Antibody variants against an Arc-like DNA binding domain-containing protein

The site on this Arc-like DNA binding domain-containing protein posed a problem of mixed chemistry. Its largely helical surface interleaves aliphatic side chains with acidic and basic ones, so an antibody has to cover nonpolar patches while finding partners for the charges it takes out of water. All structures and binding outcomes described here were computed, not measured.

Target sequence: MSYLDTTELLQNQDTWKRSQVRLPNSLYQVVAKYAEDKSMSLNTAIIHLLDIGLVRETERIQSIRELKRALNEANAKMQALENQSE

Starting antibody Fv: VH: EVQLLESGGGLVQPGGSLRLSCAASGFTFSRSMMSWVRQAPGKGLEWVSSISGFGIVIYYADSVKGRFTISRDNSKNTLYLQMNSLRAEDTAVYYCARHVLNLPRFYWYMPVWGQGTTVTVSS VL: QAVLTQPASLSASPGASASLTCTLRSGFSVGAYPIYWYQQKPGSPPQYLLRYDSDSDKQQGSGVPSRFSGSKDASANAGILLISGLQSEDEADYYCMILHSSRYVFGGGTKLTVL

The predicted pose of the binder on its target:
């Protein structure tokens, strides 16, 4: 077997952290089904779902800010109209 | 040192195709959302497309949707932009930009940009 | 109809301050959007300066001098980039940006001249 450059292999592996996680059985089964349906490993499926989650969470945070601002403006307008009717 | 180097620009006729590349080094490429941003001659910046670290989430500007395809090859640390059905208004310098996630506040920002590659769409 | 409007140009003297505005279109509230600022010198790519949302939620870009700062003027519906102690090297184009509906939106840019 020809030996691959250990430095390149270690650098590639150094960009990926090994970790173990414990998943509730119901979540594990859903993620395992997702992986099976998309013909990927469980590890790849978890990475893909985390990739989606990071993007979507930043968007969710901004969307909540937009909604909160719109609600505050609507409440202020309503309060101003109530004061005028007095 | 974080570096981004675009290539693949050139002169192309309307209706033609071109593929841009962005070679990345000095960071873990797969951790970063990446974007293409363009700048027409004498004009401002226009965001074109973004792609998540593993390519699962992709966004396009309306002006390029259906014509441009962003992709990445994490094994080669390279971002791509396939541009089809090119128009004169696509003439611009095309920059790739790296996003970084701010973890305390959970937002993306773009601290690193490449030098750009020039695309000219002309008869 | 542009989402973000910036004046095309601005001039200021060395040592003075420049206040660059980024006005959001009607229907957008500046209070809802962190404002990102970029500097671009001729022949160079844009460089990240800072992000401003509030005094308690702001970020300076790496190596960006503290004389660059952000603020908001709610009555003008605008983000503001303040550059104090102007130096000749501050002569550049300046762009604001927001993230709206998963899209990055840039202003048209302001050319700052230091005379």
């Amino acid at each position: 077997m020809s030996y691959l450059d250990t430095t390149e292999l270690l650098q590639n592996q150094d960009t990926w952290k090994r970790s173990q996680v414990r998943l509730p059985n119901s979540l594990y089964q859903v993620v395992a089904k997702y992986a099976e349906d998309k013909s990927m490993s469980l590890n790849t499926a978890i990475i893909h779902l985390l990739d989606i989650g990071l993007v979507r969470e930043t968007e969710r945070i901004q969307s909540i800010r937009e909604l909160k601002r719109a609600l505050n403006e609507a409440n202020a307008k309503m309060q101003a109209l109530e004061n005028q009717s007095e | 040192e974080v570096q981004l180097l675009e290539s693949g620009g050139g002169l192309v006729q309307p209706g033609g195709s071109l593929r841009l590349s962005c070679a990345a080094s000095g960071f873990t490429f797969s951790r970063s959302m990446m974007s293409w941003v363009r700048q027409a001659p004498g004009k401002g910046l226009e965001w074109v497309s973004s792609i998540s670290g593993f390519g699962i989430v992709i966004y396009y500007a309306d002006s390029v949707k259906g014509r441009f395809t962003i992709s990445r090859d994490n094994s080669k640390n390279t971002l791509y932009l396939q541009m089809n059905s090119l128009r004169a208004e696509d003439t611009a310098v095309y920059y790739c930009a790296r996003h970084v996630l701010n973890l305390p506040r959970f937002y993306w920002y773009m601290p690193v940009w490449g030098q750009g590659t020039t695309v000219t769409v002309s008869s | 109809q542009a989402v973000l409007t910036q004046p095309a140009s601005l001039s200021a003297s060395p040592g003075a301050s420049a206040s660059l505005t980024c006005t959001l279109r009607s229907g957008f509230s500046v209070g809802a959007y962190p404002i990102y600022w970029y500097q671009q010198k001729p022949g160079s790519p844009p460089q990240y300066l800072l992000r401003y949302d509030s005094d308690s939620d702001k970020q300076q870009g790496s190596g960006v001098p503290s004389r660059f700062s952000g603020s908001k003027d709610a009555s003008a519906n605008a983000g503001i980039l303040l550059i104090s102690g102007l130096q000749s090297e501050d002569e550049a184009d300046y762009y604001c940006m927001i993230l709206h509906s998963s899209r990055y939106v840039f202003g048209g840019g302001t050319k700052l001249t230091v005379l």

Numbering is sequential along each chain. Antibody residues are marked VH or VL, and unmarked numbered residues belong to the target. Each candidate was made from and compared with the baseline, the best design up to that point, and its edits were kept only if it ranked higher.

VL A32G ranked about level with the starting design. Glycine kept the backbone hydrogen bond from CDR-L1 to Gln62 but lost alanine's packing against Arg69, suggesting that the methyl group contributed little here.

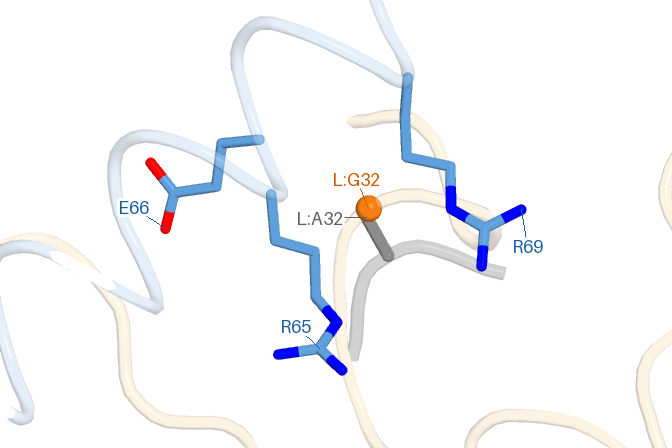
VL A32G beside target Arg65, Glu66 and Arg69, with the old side chain in gray, the new in orange and target residues in blue. Only one of the repeated predictions is pictured each time, with dashes for its possible hydrogen bonds; the text goes by what most predictions agree on, which may be fewer bonds.

VL A32D + VL S102D was predicted to be harmful. The original residues had hydrogen-bonded to Gln62 and Glu59, respectively, but this candidate could not be placed reliably on the target. Repulsion between VL Asp102 and Glu59 was one possible cause.

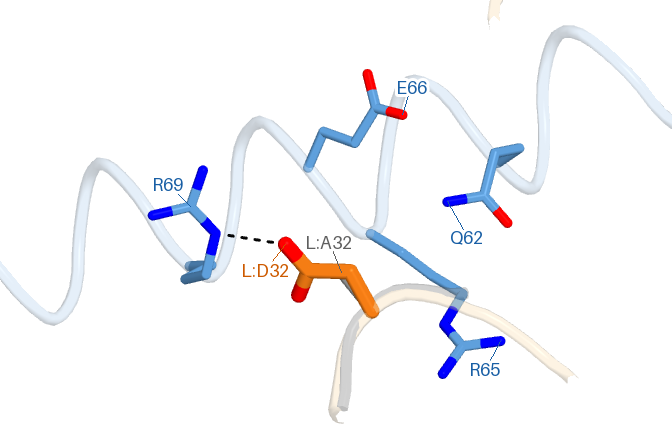
VL A32D with target Gln62, Arg65, Glu66 and Arg69.

VH Y107F + VL Y33F left the ranking essentially unchanged. VL Phe33 still lay against Glu66 but lacked the hydroxyl that had bonded to it, and VH residue 107 only grazed Thr58 in either form. The hydrogen bond from VH Trp108 to Thr58 also disappeared, so neither bond seemed essential.

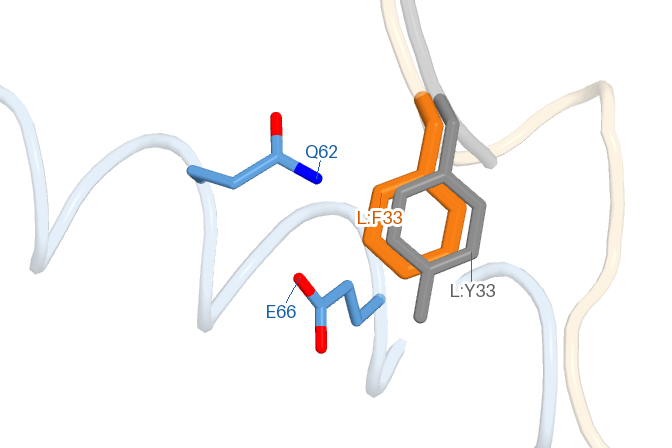
VL Y33F with target Gln62 and Glu66.

VL A32D + VL L99Q was predicted to be harmless. VL Asp32 kept alanine's contacts and added a salt bridge to Arg69, while VL Gln99 stayed peripheral. Losses elsewhere, including the bond from VL Ser29 to Glu73, may have offset the gain. Tolerance of this aspartate pointed to VL S102D as the likelier liability in the earlier pair.

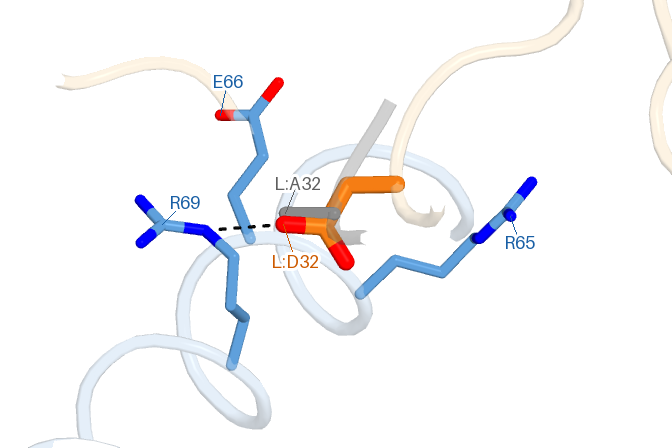
VL A32D with target Arg65, Glu66 and Arg69.

VH G53M + VL S101F ranked higher and became the baseline. VH Met53 retained glycine's backbone hydrogen bond to Asp51, and the backbones of VH Gly55 and VH Ile56 now joined it. VL Phe101 only brushed Ser63 and Glu66. Backbone amides suit a carboxylate, so a better fit of CDR-H2 around Asp51 may have helped, although neither edit could be credited alone.

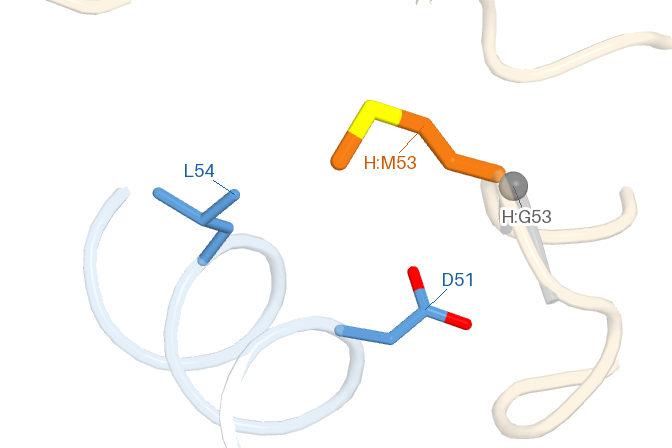
VH G53M with target Asp51 and Leu54.

VH V100I was predicted to be helpful and was carried forward. Neither valine nor isoleucine at this CDR-H3 position made lasting contact with the target, but the pose shifted. VH Thr28 reached Asp14, VL Gly31 and VL Ala32 engaged Arg65, and the like-charged VL Arg51 no longer lay near Arg65, although a salt bridge from VL Asp57 was lost. The extra carbon presumably acted indirectly, through packing within the antibody.

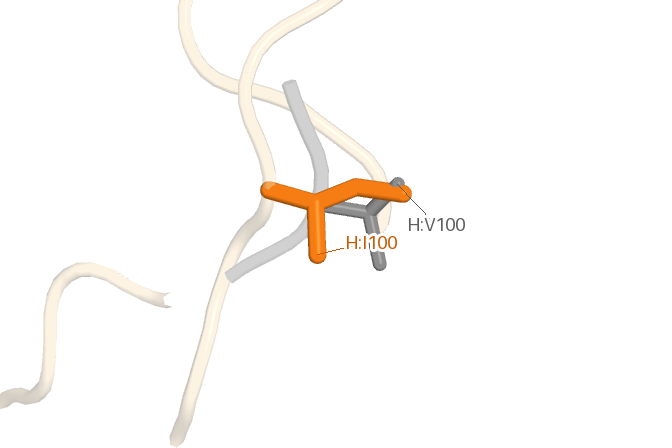
VH V100I, with no target residue near enough to be drawn.

With VH F27N + VL A32Q, the design ranked lower. VL Gln32 kept the backbone bond to Gln62 but traded packing on Arg65 and Glu66 for Arg69. VH residue 27 had no stable contact before or after, yet the pose moved and nearby VH Thr28 and VH Ser30 let go of Asp14. Either edit could have been responsible.

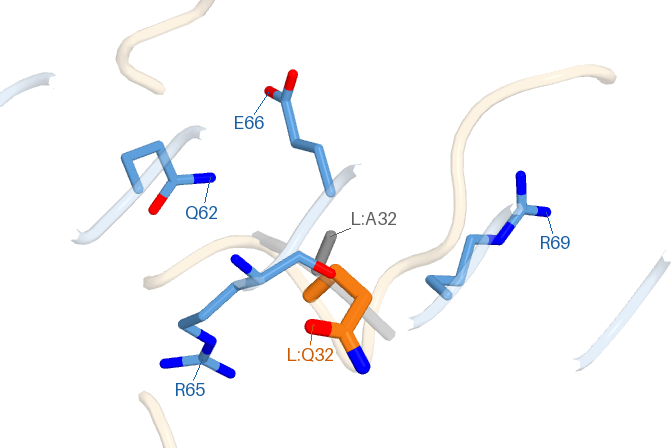
VL A32Q with target Gln62, Arg65, Glu66 and Arg69.

VH Y59T + VL Y33H ranked far lower. VH Tyr59 had hydrogen-bonded to Arg56 and Glu59, and the shorter threonine reached neither. VL His33 stayed against Glu66 but lost the hydrogen bond to it and the packing on Gln62, and the pose shifted. Since the hydroxyl of VL Tyr33 had earlier seemed dispensable, suspicion fell more on the VH edit.

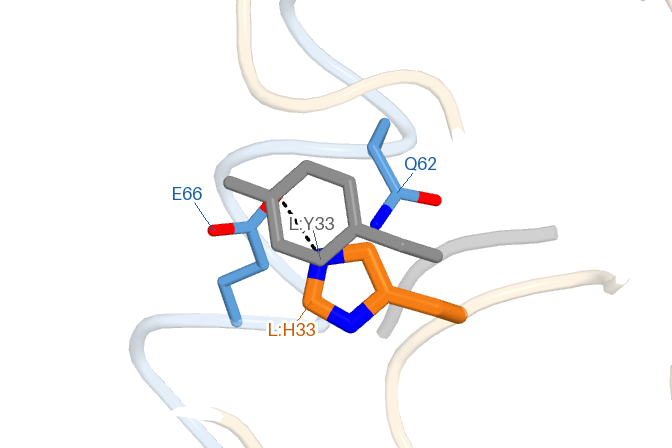
VL Y33H with target Gln62 and Glu66.

VH I56Y made no appreciable difference to the ranking. Like isoleucine, tyrosine rested against His48, Asp51 and Ile52 and kept the backbone bond to Asp51. The position apparently had room for a ring but gained little from it.

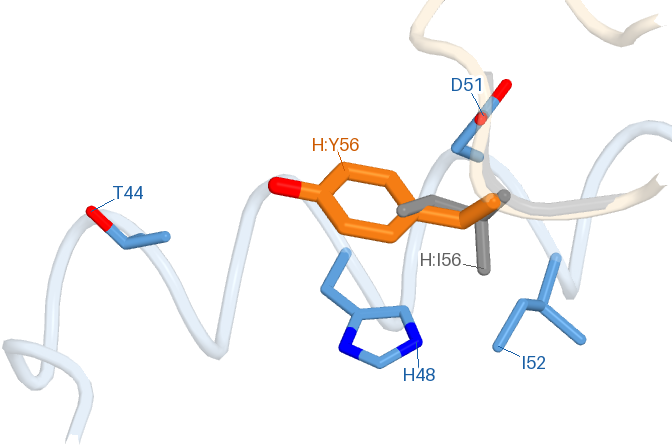
VH I56Y with target Thr44, His48, Asp51 and Ile52.

The candidate carrying VH M33Y + VH M53G ranked lower. In the baseline, VH Met53 had come to lie against Leu54, and glycine gave up that nonpolar contact while keeping the backbone bond to Asp51. VH Tyr33 lost methionine's marginal contact with Val55. The result fitted a useful role for VH Met53 without isolating it.

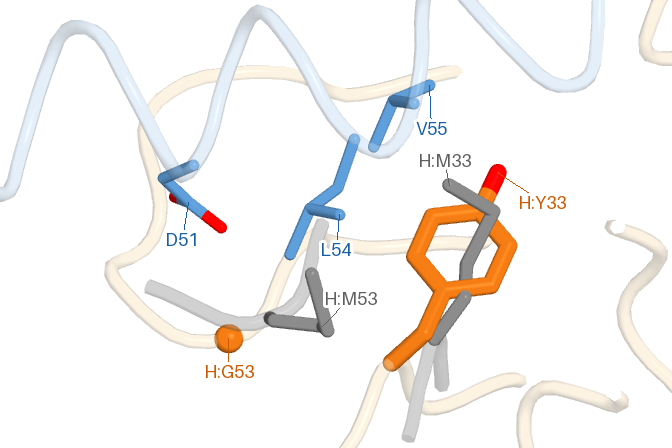
VH M33Y + VH M53G with target Asp51, Leu54 and Val55.

VH S52H was predicted to be very harmful. Serine had hydrogen-bonded to Asp51, and with histidine no dependable pose emerged. A small hydroxyl fits where a loop closes around a carboxylate, and an imidazole ring was probably too bulky.

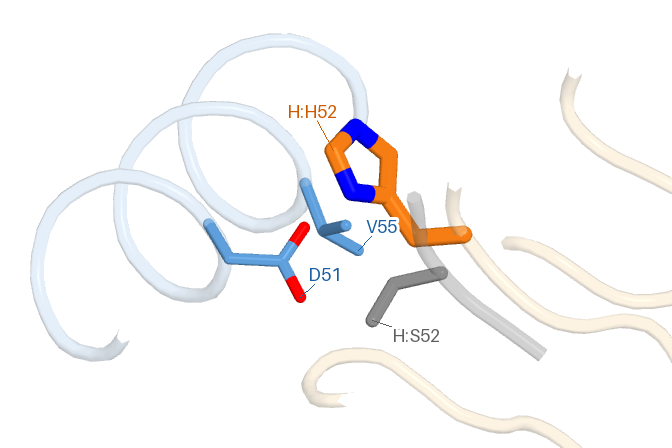
VH S52H laid onto the baseline pose, with target Asp51 and Val55.

VH I56T + VL H100R ranked higher, and both edits entered the baseline. VH Thr56 kept the packing on His48 and Ile52 and the backbone bond to Asp51, and added a side-chain hydrogen bond to that carboxylate. VL Arg100 formed a salt bridge with Glu66, which histidine had scarcely reached. Each edit gave an acidic residue a partner, so either could have contributed.

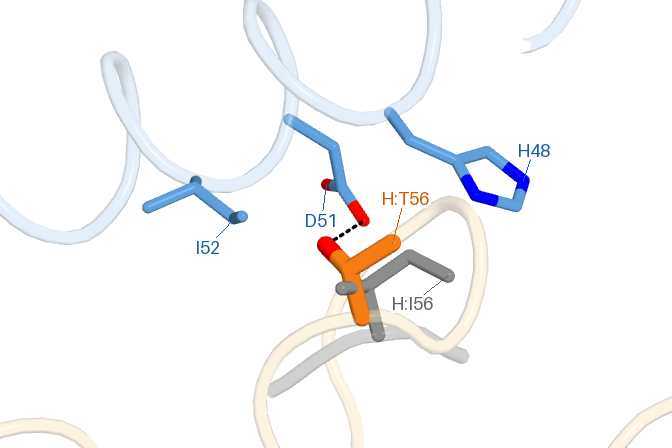
VH I56T with target His48, Asp51 and Ile52.

VH Y59A + VL S102G ranked far below the new baseline. Alanine abolished the hydrogen bonds to Arg56 and Glu59, whereas VL Ser102 had only slight contacts to lose. This second large drop on replacing VH Tyr59 strengthened the case for that residue, though again in a paired edit.

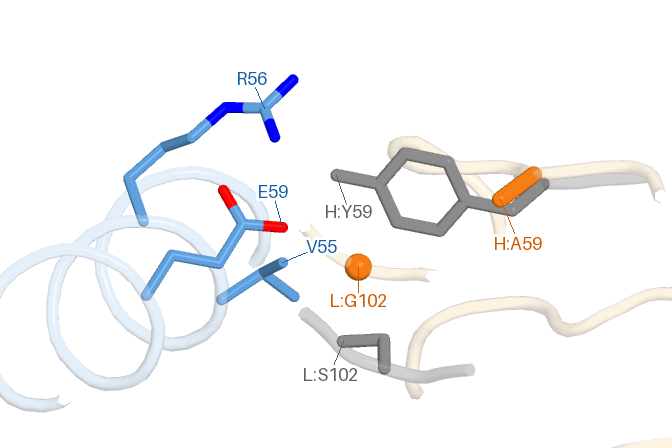
VH Y59A + VL S102G with target Val55, Arg56 and Glu59.

VH F27L + VL Y33A was predicted to be harmful. VL Ala33 lost all of tyrosine's contacts with Gln62 and Glu66, VH Leu27 lost a backbone bond to Asn12, and the pose shifted. The earlier tolerance of VL Phe33 suggested that the ring mattered more than its hydroxyl, but the VH edit may have shared the cost.

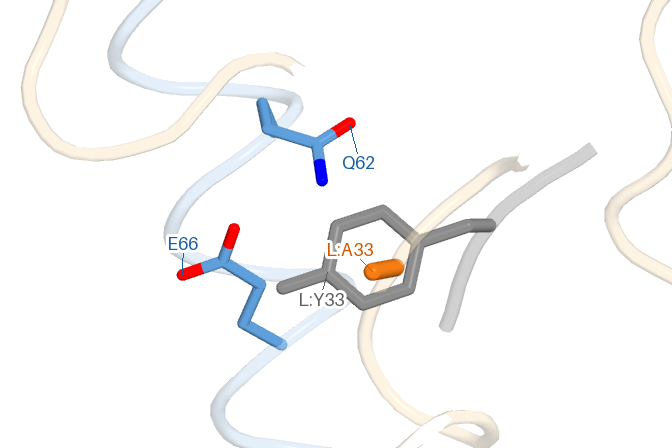
VL Y33A with target Gln62 and Glu66.

For VL S29H, the ranking stayed about the same. Histidine preserved the hydrogen bond to Glu73 and added packing against Arg69, Ala70 and Glu73. Extra contact at this edge of the site appeared to bring little.

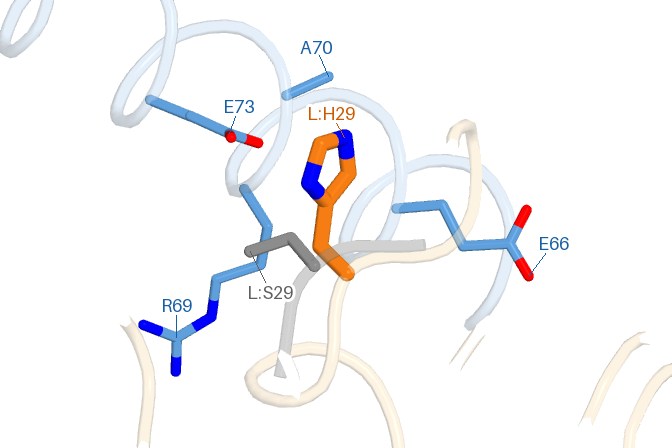
VL S29H with target Glu66, Arg69, Ala70 and Glu73.

VH T56K + VH F106I was predicted to be strongly harmful. VH Phe106 had spread across Leu54, Glu57, Thr58 and Ile61, whereas isoleucine reached only Ile61. VH Lys56 lost the side-chain bond to Asp51 but kept the backbone bond and packing. As that position had accepted tyrosine, loss of the CDR-H3 ring was the likelier cause.

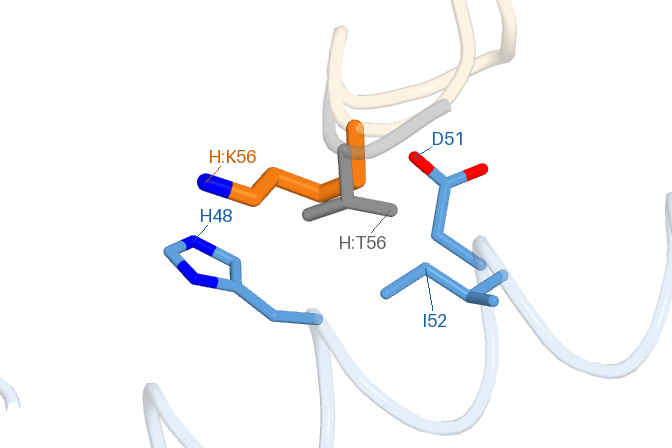
VH T56K with target His48, Asp51 and Ile52.

VH T56G + VH Y107S was predicted to be harmless. VH Gly56 retained only the backbone bond to Asp51, and VH residue 107 had no persistent contact in either form. The backbone at VH position 56 thus seemed to matter more than the side chain, hinting that VL Arg100 had contributed to the earlier gain.

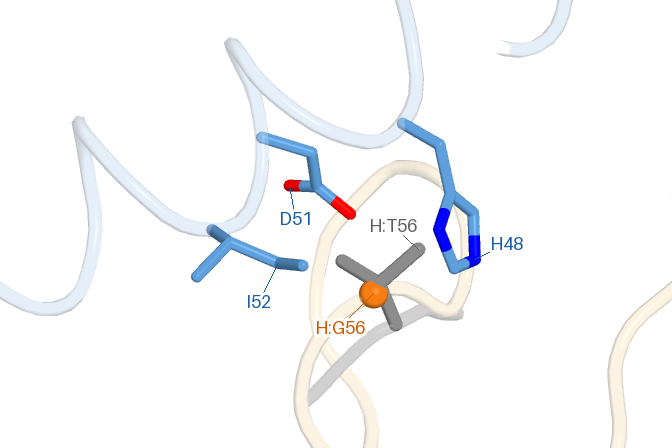
VH T56G with target His48, Asp51 and Ile52.

VH Y107T + VL A32F ranked lower. VL Phe32 lay against Gln62 and Arg65 but lost alanine's backbone bonds to them and its packing on Glu66 and Arg69. VH Thr107 merely skimmed Arg65. Because VH position 107 had tolerated both phenylalanine and serine, the ring in CDR-L1 probably did the damage by holding that loop's backbone away from the helix.

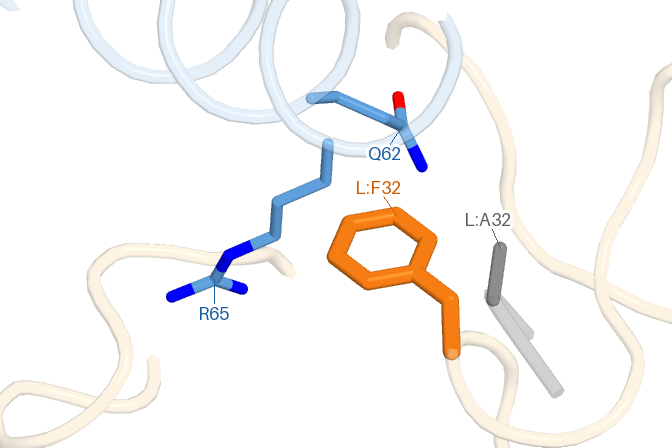
VL A32F with target Gln62 and Arg65, the baseline antibody laid onto the new pose.

The best design overall was the starting Fv with VH G53M + VH I56T + VH V100I + VL H100R + VL S101F. It ranked far higher than the start, and its interface was predicted with moderate confidence.

Final design: VH: EVQLLESGGGLVQPGGSLRLSCAASGFTFSRSMMSWVRQAPGKGLEWVSSISMFGTVIYYADSVKGRFTISRDNSKNTLYLQMNSLRAEDTAVYYCARHILNLPRFYWYMPVWGQGTTVTVSS VL: QAVLTQPASLSASPGASASLTCTLRSGFSVGAYPIYWYQQKPGSPPQYLLRYDSDSDKQQGSGVPSRFSGSKDASANAGILLISGLQSEDEADYYCMILRFSRYVFGGGTKLTVL

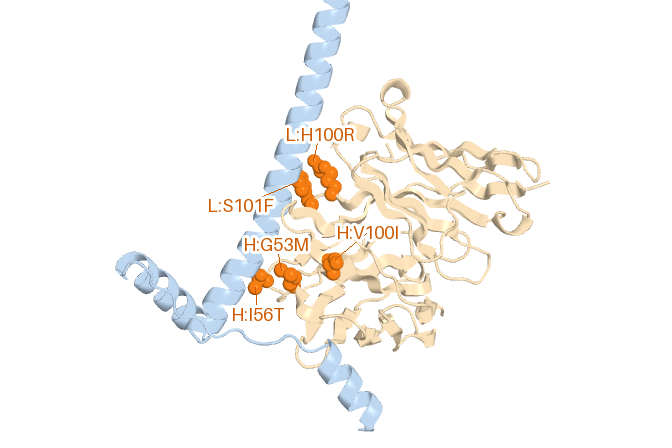
The whole final complex, with the target in pale blue, the antibody in pale orange and side chains that differ from the start as orange spheres.

On VH, the predictions favored a CDR-H2 that surrounded Asp51 with backbone hydrogen bonds and the small hydroxyl of VH Ser52. Around that polar center, VH Met53, VH Phe54 and VH Val57 covered the aliphatic Ile47, Ile52, Leu54 and Val55. Paired edits also pointed to a long hydrogen-bonding side chain, VH Tyr59, for Arg56 and Glu59, and a broad ring, VH Phe106, over the stretch from Leu54 to Ile61. Isoleucine was preferred to valine at VH position 100 despite making no steady contact, while VH positions 56 and 107 were permissive.

On VL, the predictions favored a compact residue at position 32 that let the backbone reach Gln62 and Arg65, a tyrosine or phenylalanine ring at position 33, and the design in which VL Arg100 paired with Glu66 and VL Phe101 lay against Glu59 and Gln62. They argued against histidine at VH position 52 and, less directly, against shortening VH Tyr59, removing the ring of VH Phe106, placing glutamine or phenylalanine at VL position 32, or setting an acid at VL position 102 beside Glu59.